Substitutions in a minibinder against a Saprospiraceae lipocalin-like protein

The target is a lipocalin-like domain-containing protein from Saprospiraceae, possibly a single domain of it.

Target sequence: MNKSIYLFLFMLIGASCKKDTLINNSLIKGKWMVTEAHRDGKKTKMMSGAYFYFDDSIISTNYMGADNQFYYYIDKNNIFEKTHNELLFQTLLDKEQNLIFETKIQNVPFTLKLKKE

Starting binder sequence: NEKDERYKRFYSKMVKNFLARYFPDKEIVEEIAKIVPKFVEENNEEKKKKKLKELVKKYQGKEDDDDVEERVEFFFLLLKQFLRLLKKQ

Predicted complex (target, then binder):
Amino acid sequence: MNKSIYLFLFMLIGASCKKDTLINNSLIKGKWMVTEAHRDGKKTKMMSGAYFYFDDSIISTNYMGADNQFYYYIDKNNIFEKTHNELLFQTLLDKEQNLIFETKIQNVPFTLKLKKE
Amino acid sequence: NEKDERYKRFYSKMVKNFLARYFPDKEIVEEIAKIVPKFVEENNEEKKKKKLKELVKKYQGKEDDDDVEERVEFFFLLLKQFLRLLKKQ
Repeated sequence: MNKSIYLFLFMLIGASCKKDTLINNSLIKGKWMVTEAHRDGKKTKMMSGAYFYFDDSIISTNYMGADNQFYYYIDKNNIFEKTHNELLFQTLLDKEQNLIFETKIQNVPFTLKLKKE
Repeated sequence: NEKDERYKRFYSKMVKNFLARYFPDKEIVEEIAKIVPKFVEENNEEKKKKKLKELVKKYQGKEDDDDVEERVEFFFLLLKQFLRLLKKQ
């Protein structure tokens, strides 16, 4: 009957591993290329060669096909579109300095791996 | 009506840009762009996917069926997303 102890210890371990690198405008400024993408957990050829360009206030990207621009802001590693405050990407920076975007397109989850150019 | 026609022309141009990125053959891009306005009005998703898949196979014949299916599914996913974003404006 020690399941409660293991569950408690498991939660403590999880809490100690939560510190991720916070992104900010300075860190993400510049051009990034999508090198790998997953659609609903499966690797996909779609979005190959897509770019993201960040300046201080604008994302330029063709990840949805056409070149487009959004005003953006960053809050707690989430990137939002400014006009409607819509979440565009949840982000993290991996240990190899790849920028990882998580998003949903029509409720289908996508994970994008970006490498700075 | 006027709003609808302007919407359809803008939409066709945006779709051609999408298609050029994900379908490298110019001939298929032009053919798909011609039928996209009809896809906006059609509610049967399977019918639309079948039509596009047939068109892609007609022009690209040798491409693997799984690759065609993936592009078709991705195209419709993006089309729906794009329509949603346009309605918000």

All structures and binding changes described here are computational predictions, and none has been checked by experiment.

The first variant of the starting design, the initial template, is Y22F. Binder Y22, in helix 1, rests against target M46. The substitution is computed to be unfavorable. No reliable pose emerges, so a role for the lost hydroxyl can only be suspected.

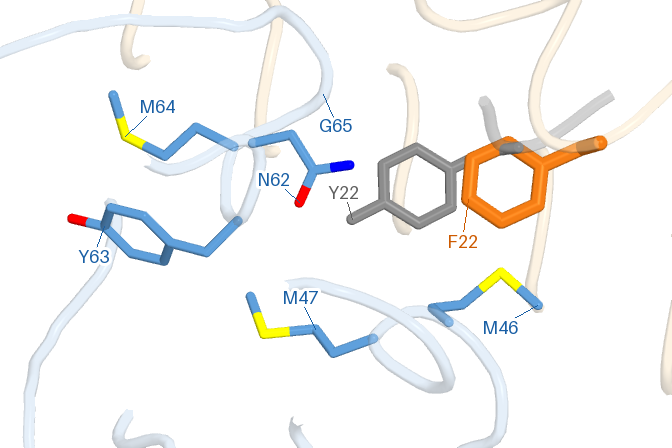
Y22F near target M46, M64 and G65, with the old side chain in gray, the new one in orange and target residues in blue. Dashes in these pictures mark polar contacts in a single prediction; the text goes by what most predictions agree on, which may be fewer bonds.

D67Q alters a helix 4 aspartate that forms a salt bridge with target K45. Computed binding goes down sharply. The placement of this variant is uncertain, but neutral glutamine presumably gives up the attraction to the lysine.

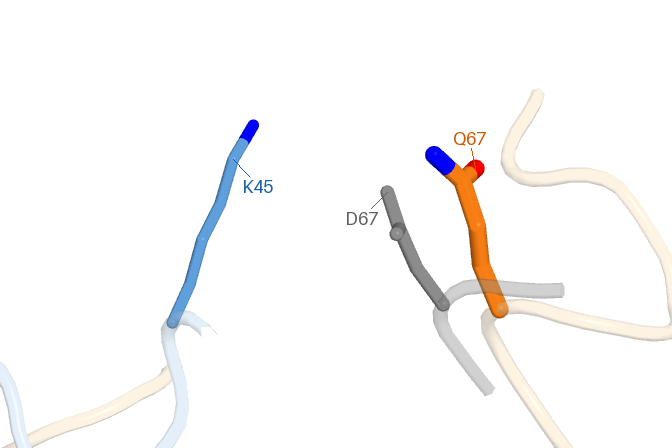
D67Q beside target K45.

F74R replaces a helix 4 ring that lies against target M46, M47 and F110. It is predicted to weaken binding greatly, and no dependable pose is found. A long, charged side chain probably suits this greasy patch poorly, especially with target R39 nearby.

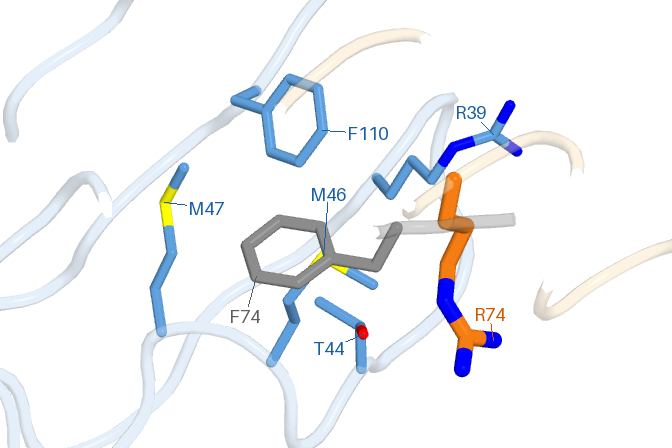
F74R among target R39, T44, M46, M47 and F110.

F18Y adds a hydroxyl to a helix 1 ring that contacts target G65. Computed binding is essentially unchanged, and the template stays. Tyrosine keeps the same contact, and its hydroxyl apparently finds no partner.

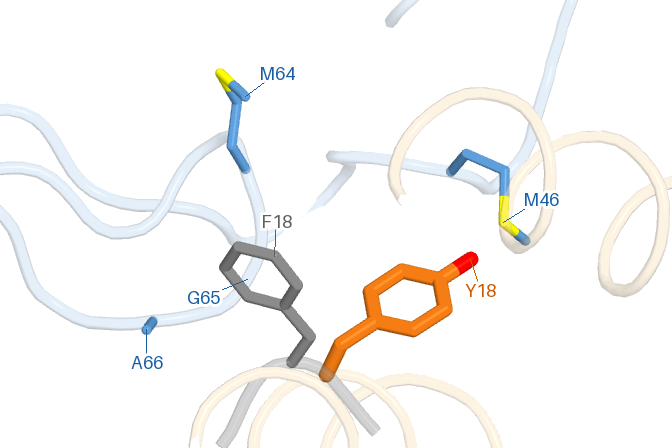
F18Y near target M46, M64, G65 and A66.

Q81E changes a helix 4 glutamine that touches target M64 and I105 and hydrogen-bonds to Q106. The variant outperforms the template in silico and replaces it. Glutamate keeps the I105 contact and the hydrogen bond, though it leaves M64. The carboxylate may be a better acceptor for the amide of Q106.

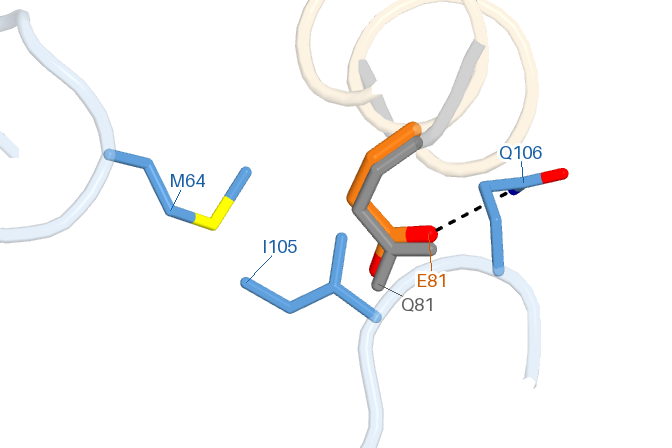
Q81E with target M64, I105 and Q106.

E70Y+K88E alters both ends of the helix 4 contact surface. Binder E70 hydrogen-bonds to target T44 and touches M46, while binder K88 pairs with target E86 and lies against H84, hydrogen-bonding to its backbone. The combination is computed to be unfavorable. Y70 leans on target R39 without the T44 bond, and E88 puts a negative charge beside target E86. Either change could be responsible.

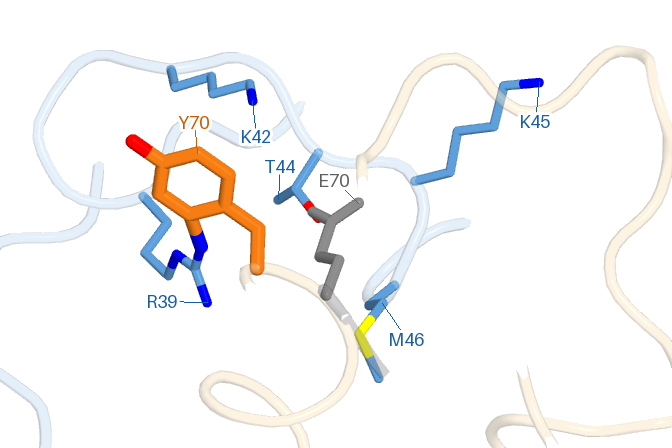
E70Y near target R39, T44, K45 and M46.

E73K reverses the charge of a helix 4 residue that only grazes target R39 in this template. Computed binding goes down. The lysine makes no lasting target contact, and a positive charge near the arginine is plausibly less welcome than a negative one.

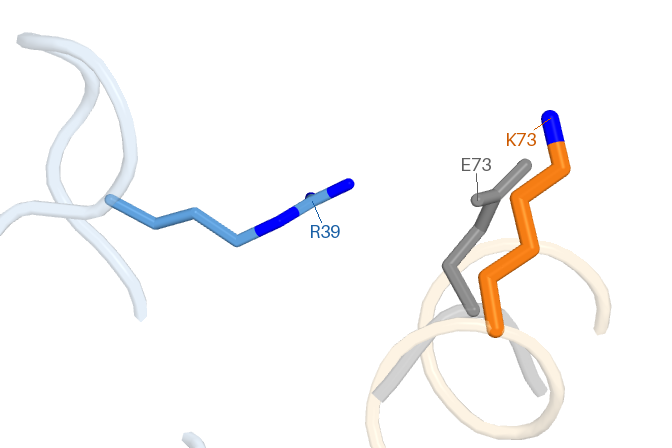
E73K beside target R39.

F74T puts a small polar residue in place of the ring that meets target M46, M47 and F110. It is predicted to strengthen binding and is carried forward. Threonine still touches M46 and F110 and adds a hydrogen bond to target R39. The pose shifts, bringing binder L78 onto target M47, binder F18 onto target M46, and binder N17 into a hydrogen bond with the target G65 backbone. Unlike arginine, threonine seems to complement R39 while letting its neighbors settle in.

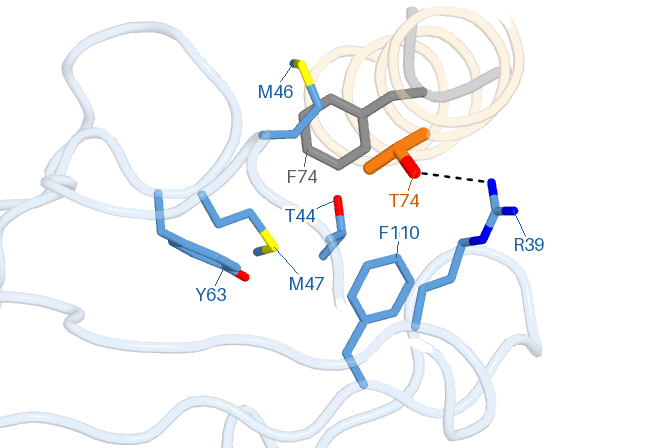
F74T among target R39, T44, M46, M47 and F110.

Y7K changes a helix 1 residue with no steady contact to the target. The substitution is computed to be neutral and is not kept. Lysine is likewise out of reach, and helix 1 merely exchanges some contacts around target G65 and M46.

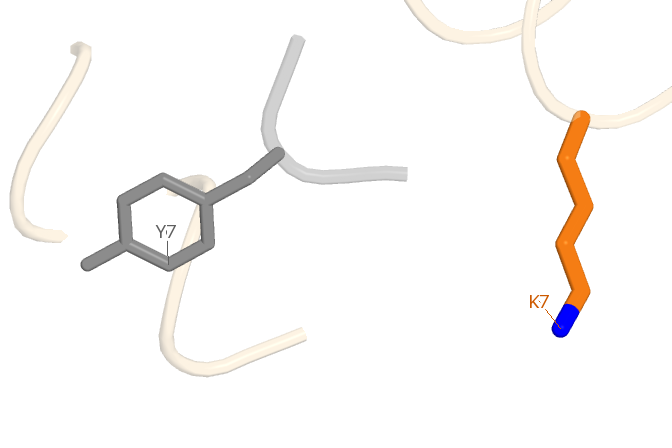
Y7K, with the old binder laid onto the new pose and no target residue close enough to draw.

E70A truncates the glutamate that lies against target T44 and hydrogen-bonds to it. The variant underperforms the template in silico by a wide margin. Alanine only brushes target R39. Binder T74 picks up a hydrogen bond to T44, but this apparently cannot replace a carboxylate beside a lysine- and arginine-rich stretch of the target.

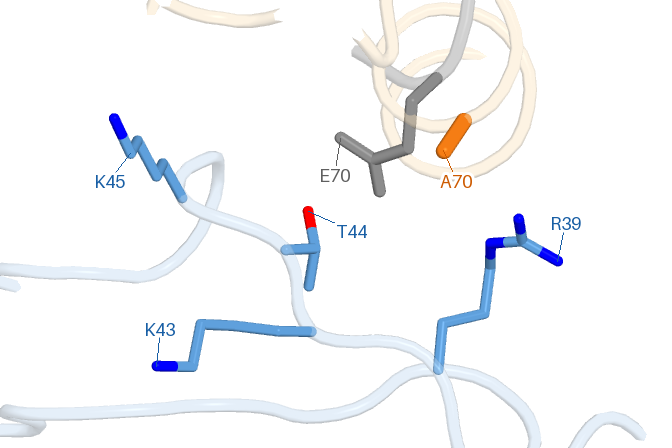
E70A near target R39, K43, T44 and K45.

R84H replaces the helix 4 arginine that forms a salt bridge with target E86. Computed binding drops steeply. Histidine makes only glancing contact with target Q106. Shorter and mostly uncharged, it probably lacks both the reach and the charge to pair with E86.

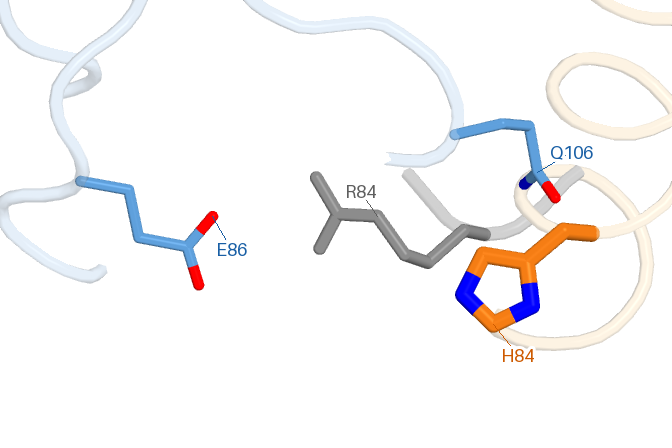
R84H with target E86 and Q106.

D66W+L78R combines substitutions in helix 4, where binder D66 has no stable target contact and binder L78 nestles against target M47, M64 and I105. The pair is predicted to weaken binding severely. W66 remains off the target, while R78 loses I105 and hydrogen-bonds to the backbone of target M46, N62 and Y63. Those bonds may not repay the cost of burying a charge among methionines, although the tryptophan's effect cannot be separated out.

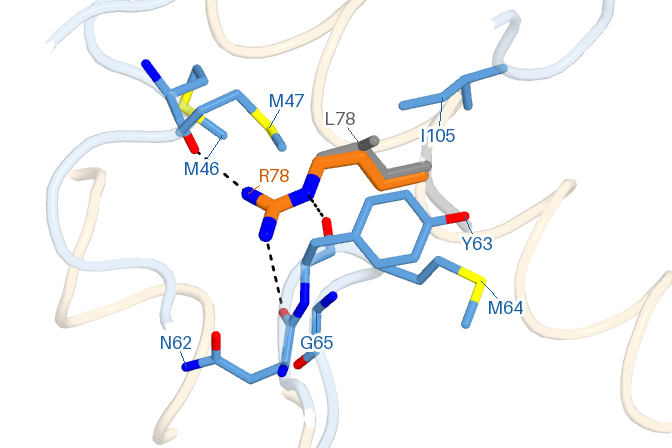
L78R among target M46, M47, N62, Y63, M64 and I105.

In R21E+L77I, the old helix 1 arginine hydrogen-bonds to the backbone of target K45, and the old helix 4 leucine touches target V108 and F110. Computed binding goes up, and this variant becomes the template. E21 has no persistent target contact, while I77 sits against target I105, Q106 and F110. Binder E70 also gains a salt bridge with target R39, and binder F75 reaches target M46. A better fit of the branched isoleucine or less positive charge near K45 could explain the gain, but neither substitution is tested alone.

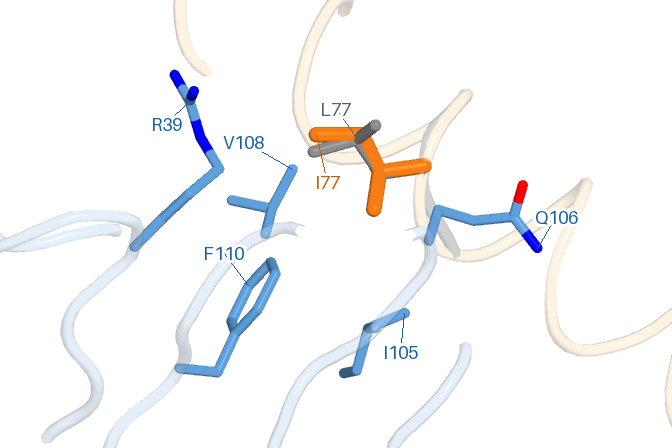
L77I among target R39, I105, Q106, V108 and F110.

E70D shortens the glutamate that now engages both target R39 and T44. It is computed to be strongly unfavorable. Aspartate retains both interactions and adds a hydrogen bond to the target K45 backbone, so its own contacts do not explain the result. The shorter reach may pull the binder out of place, as binder M14, N17 and F18 lose contacts with target G65 or M46.

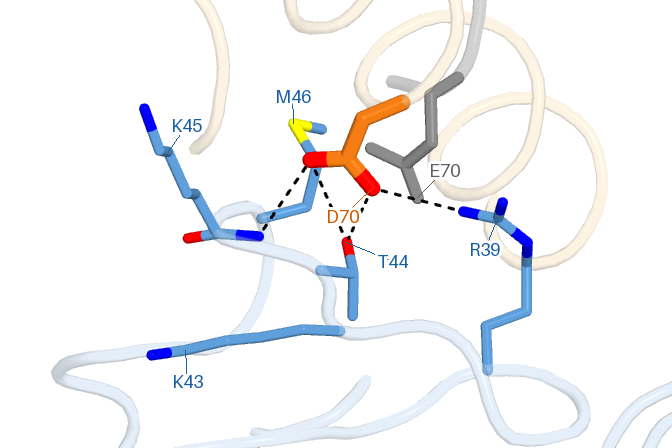
E70D near target R39, T44, K45 and M46.

F10Y adds a hydroxyl to a helix 1 residue that does not regularly meet the target. The variant underperforms in silico. Tyrosine makes no steady contact either, but the pose shifts and helix 1 rearranges against target G65 and M46. The effect is probably indirect, perhaps through the binder's own packing.

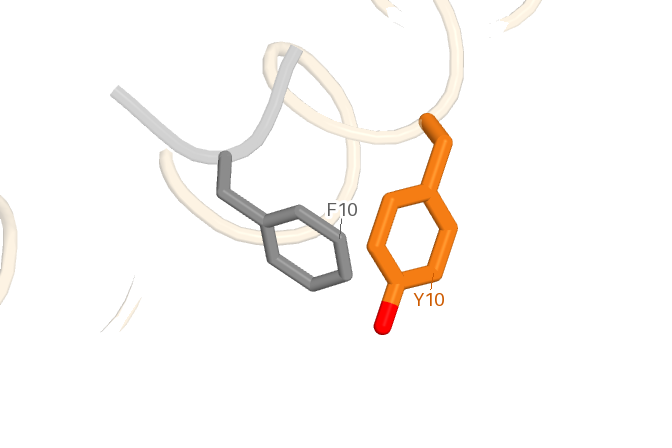
F10Y, with the old binder laid onto the new pose and no target residue near enough to show.

M14I replaces a helix 1 methionine that lies along target M64, G65 and A66. It is predicted to weaken binding. Isoleucine only skims these residues, and binder F75 loses target M46. The longer, more flexible methionine likely follows this loop more closely.

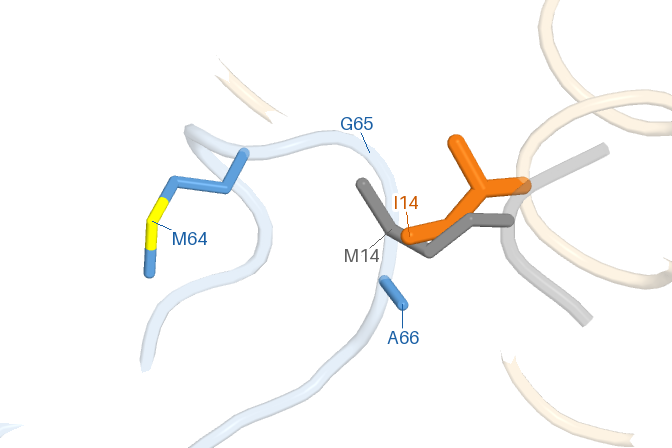
M14I beside target M64, G65 and A66.

The best design overall is the template carrying R21E+F74T+L77I+Q81E. It far outperforms the starting design in silico, and its interface is predicted with confidence.

Final binder sequence: NEKDERYKRFYSKMVKNFLAEYFPDKEIVEEIAKIVPKFVEENNEEKKKKKLKELVKKYQGKEDDDDVEERVETFFILLKEFLRLLKKQ

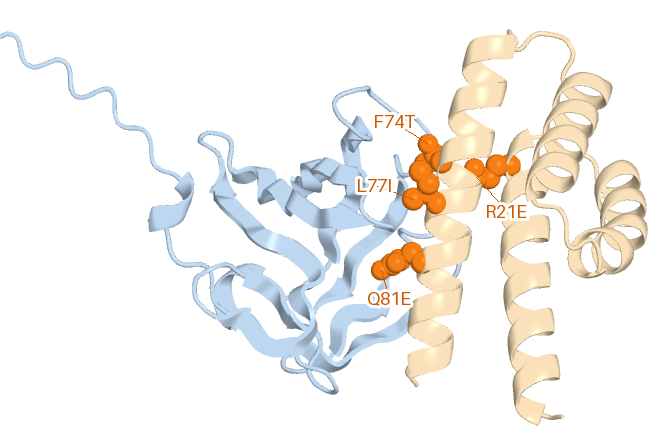
The final complex, with the target in pale blue, the binder in pale orange and side chains that differ from the start as orange spheres.

Against this target, the predictions favor a nonpolar center flanked by matched charges, supplied mostly by helix 4. In the center, binder I77 and L78 cover target M47, M64, I105 and F110, supported by binder F75, F82 and L85, which are never varied. Position 74 does best with a small threonine that touches this patch and hydrogen-bonds to target R39. On helix 1, position 14 prefers methionine along the target M64 to A66 loop, and position 18 accepts either phenylalanine or tyrosine.

On the basic flank, around target R39, T44 and K45, the predictions favor a full-length glutamate at binder position 70 and retained acids at 67 and 73. On the other flank they favor binder E81 for target Q106, despite the nearby target E86, and binder R84 to pair with E86, joined by binder K88. They disfavor arginine at 74, shortening 70 or 84, and the seemingly mild Y22F and F10Y. Arginine at 78 and glutamate at 88 are also suspect, though each is tested only alongside another substitution.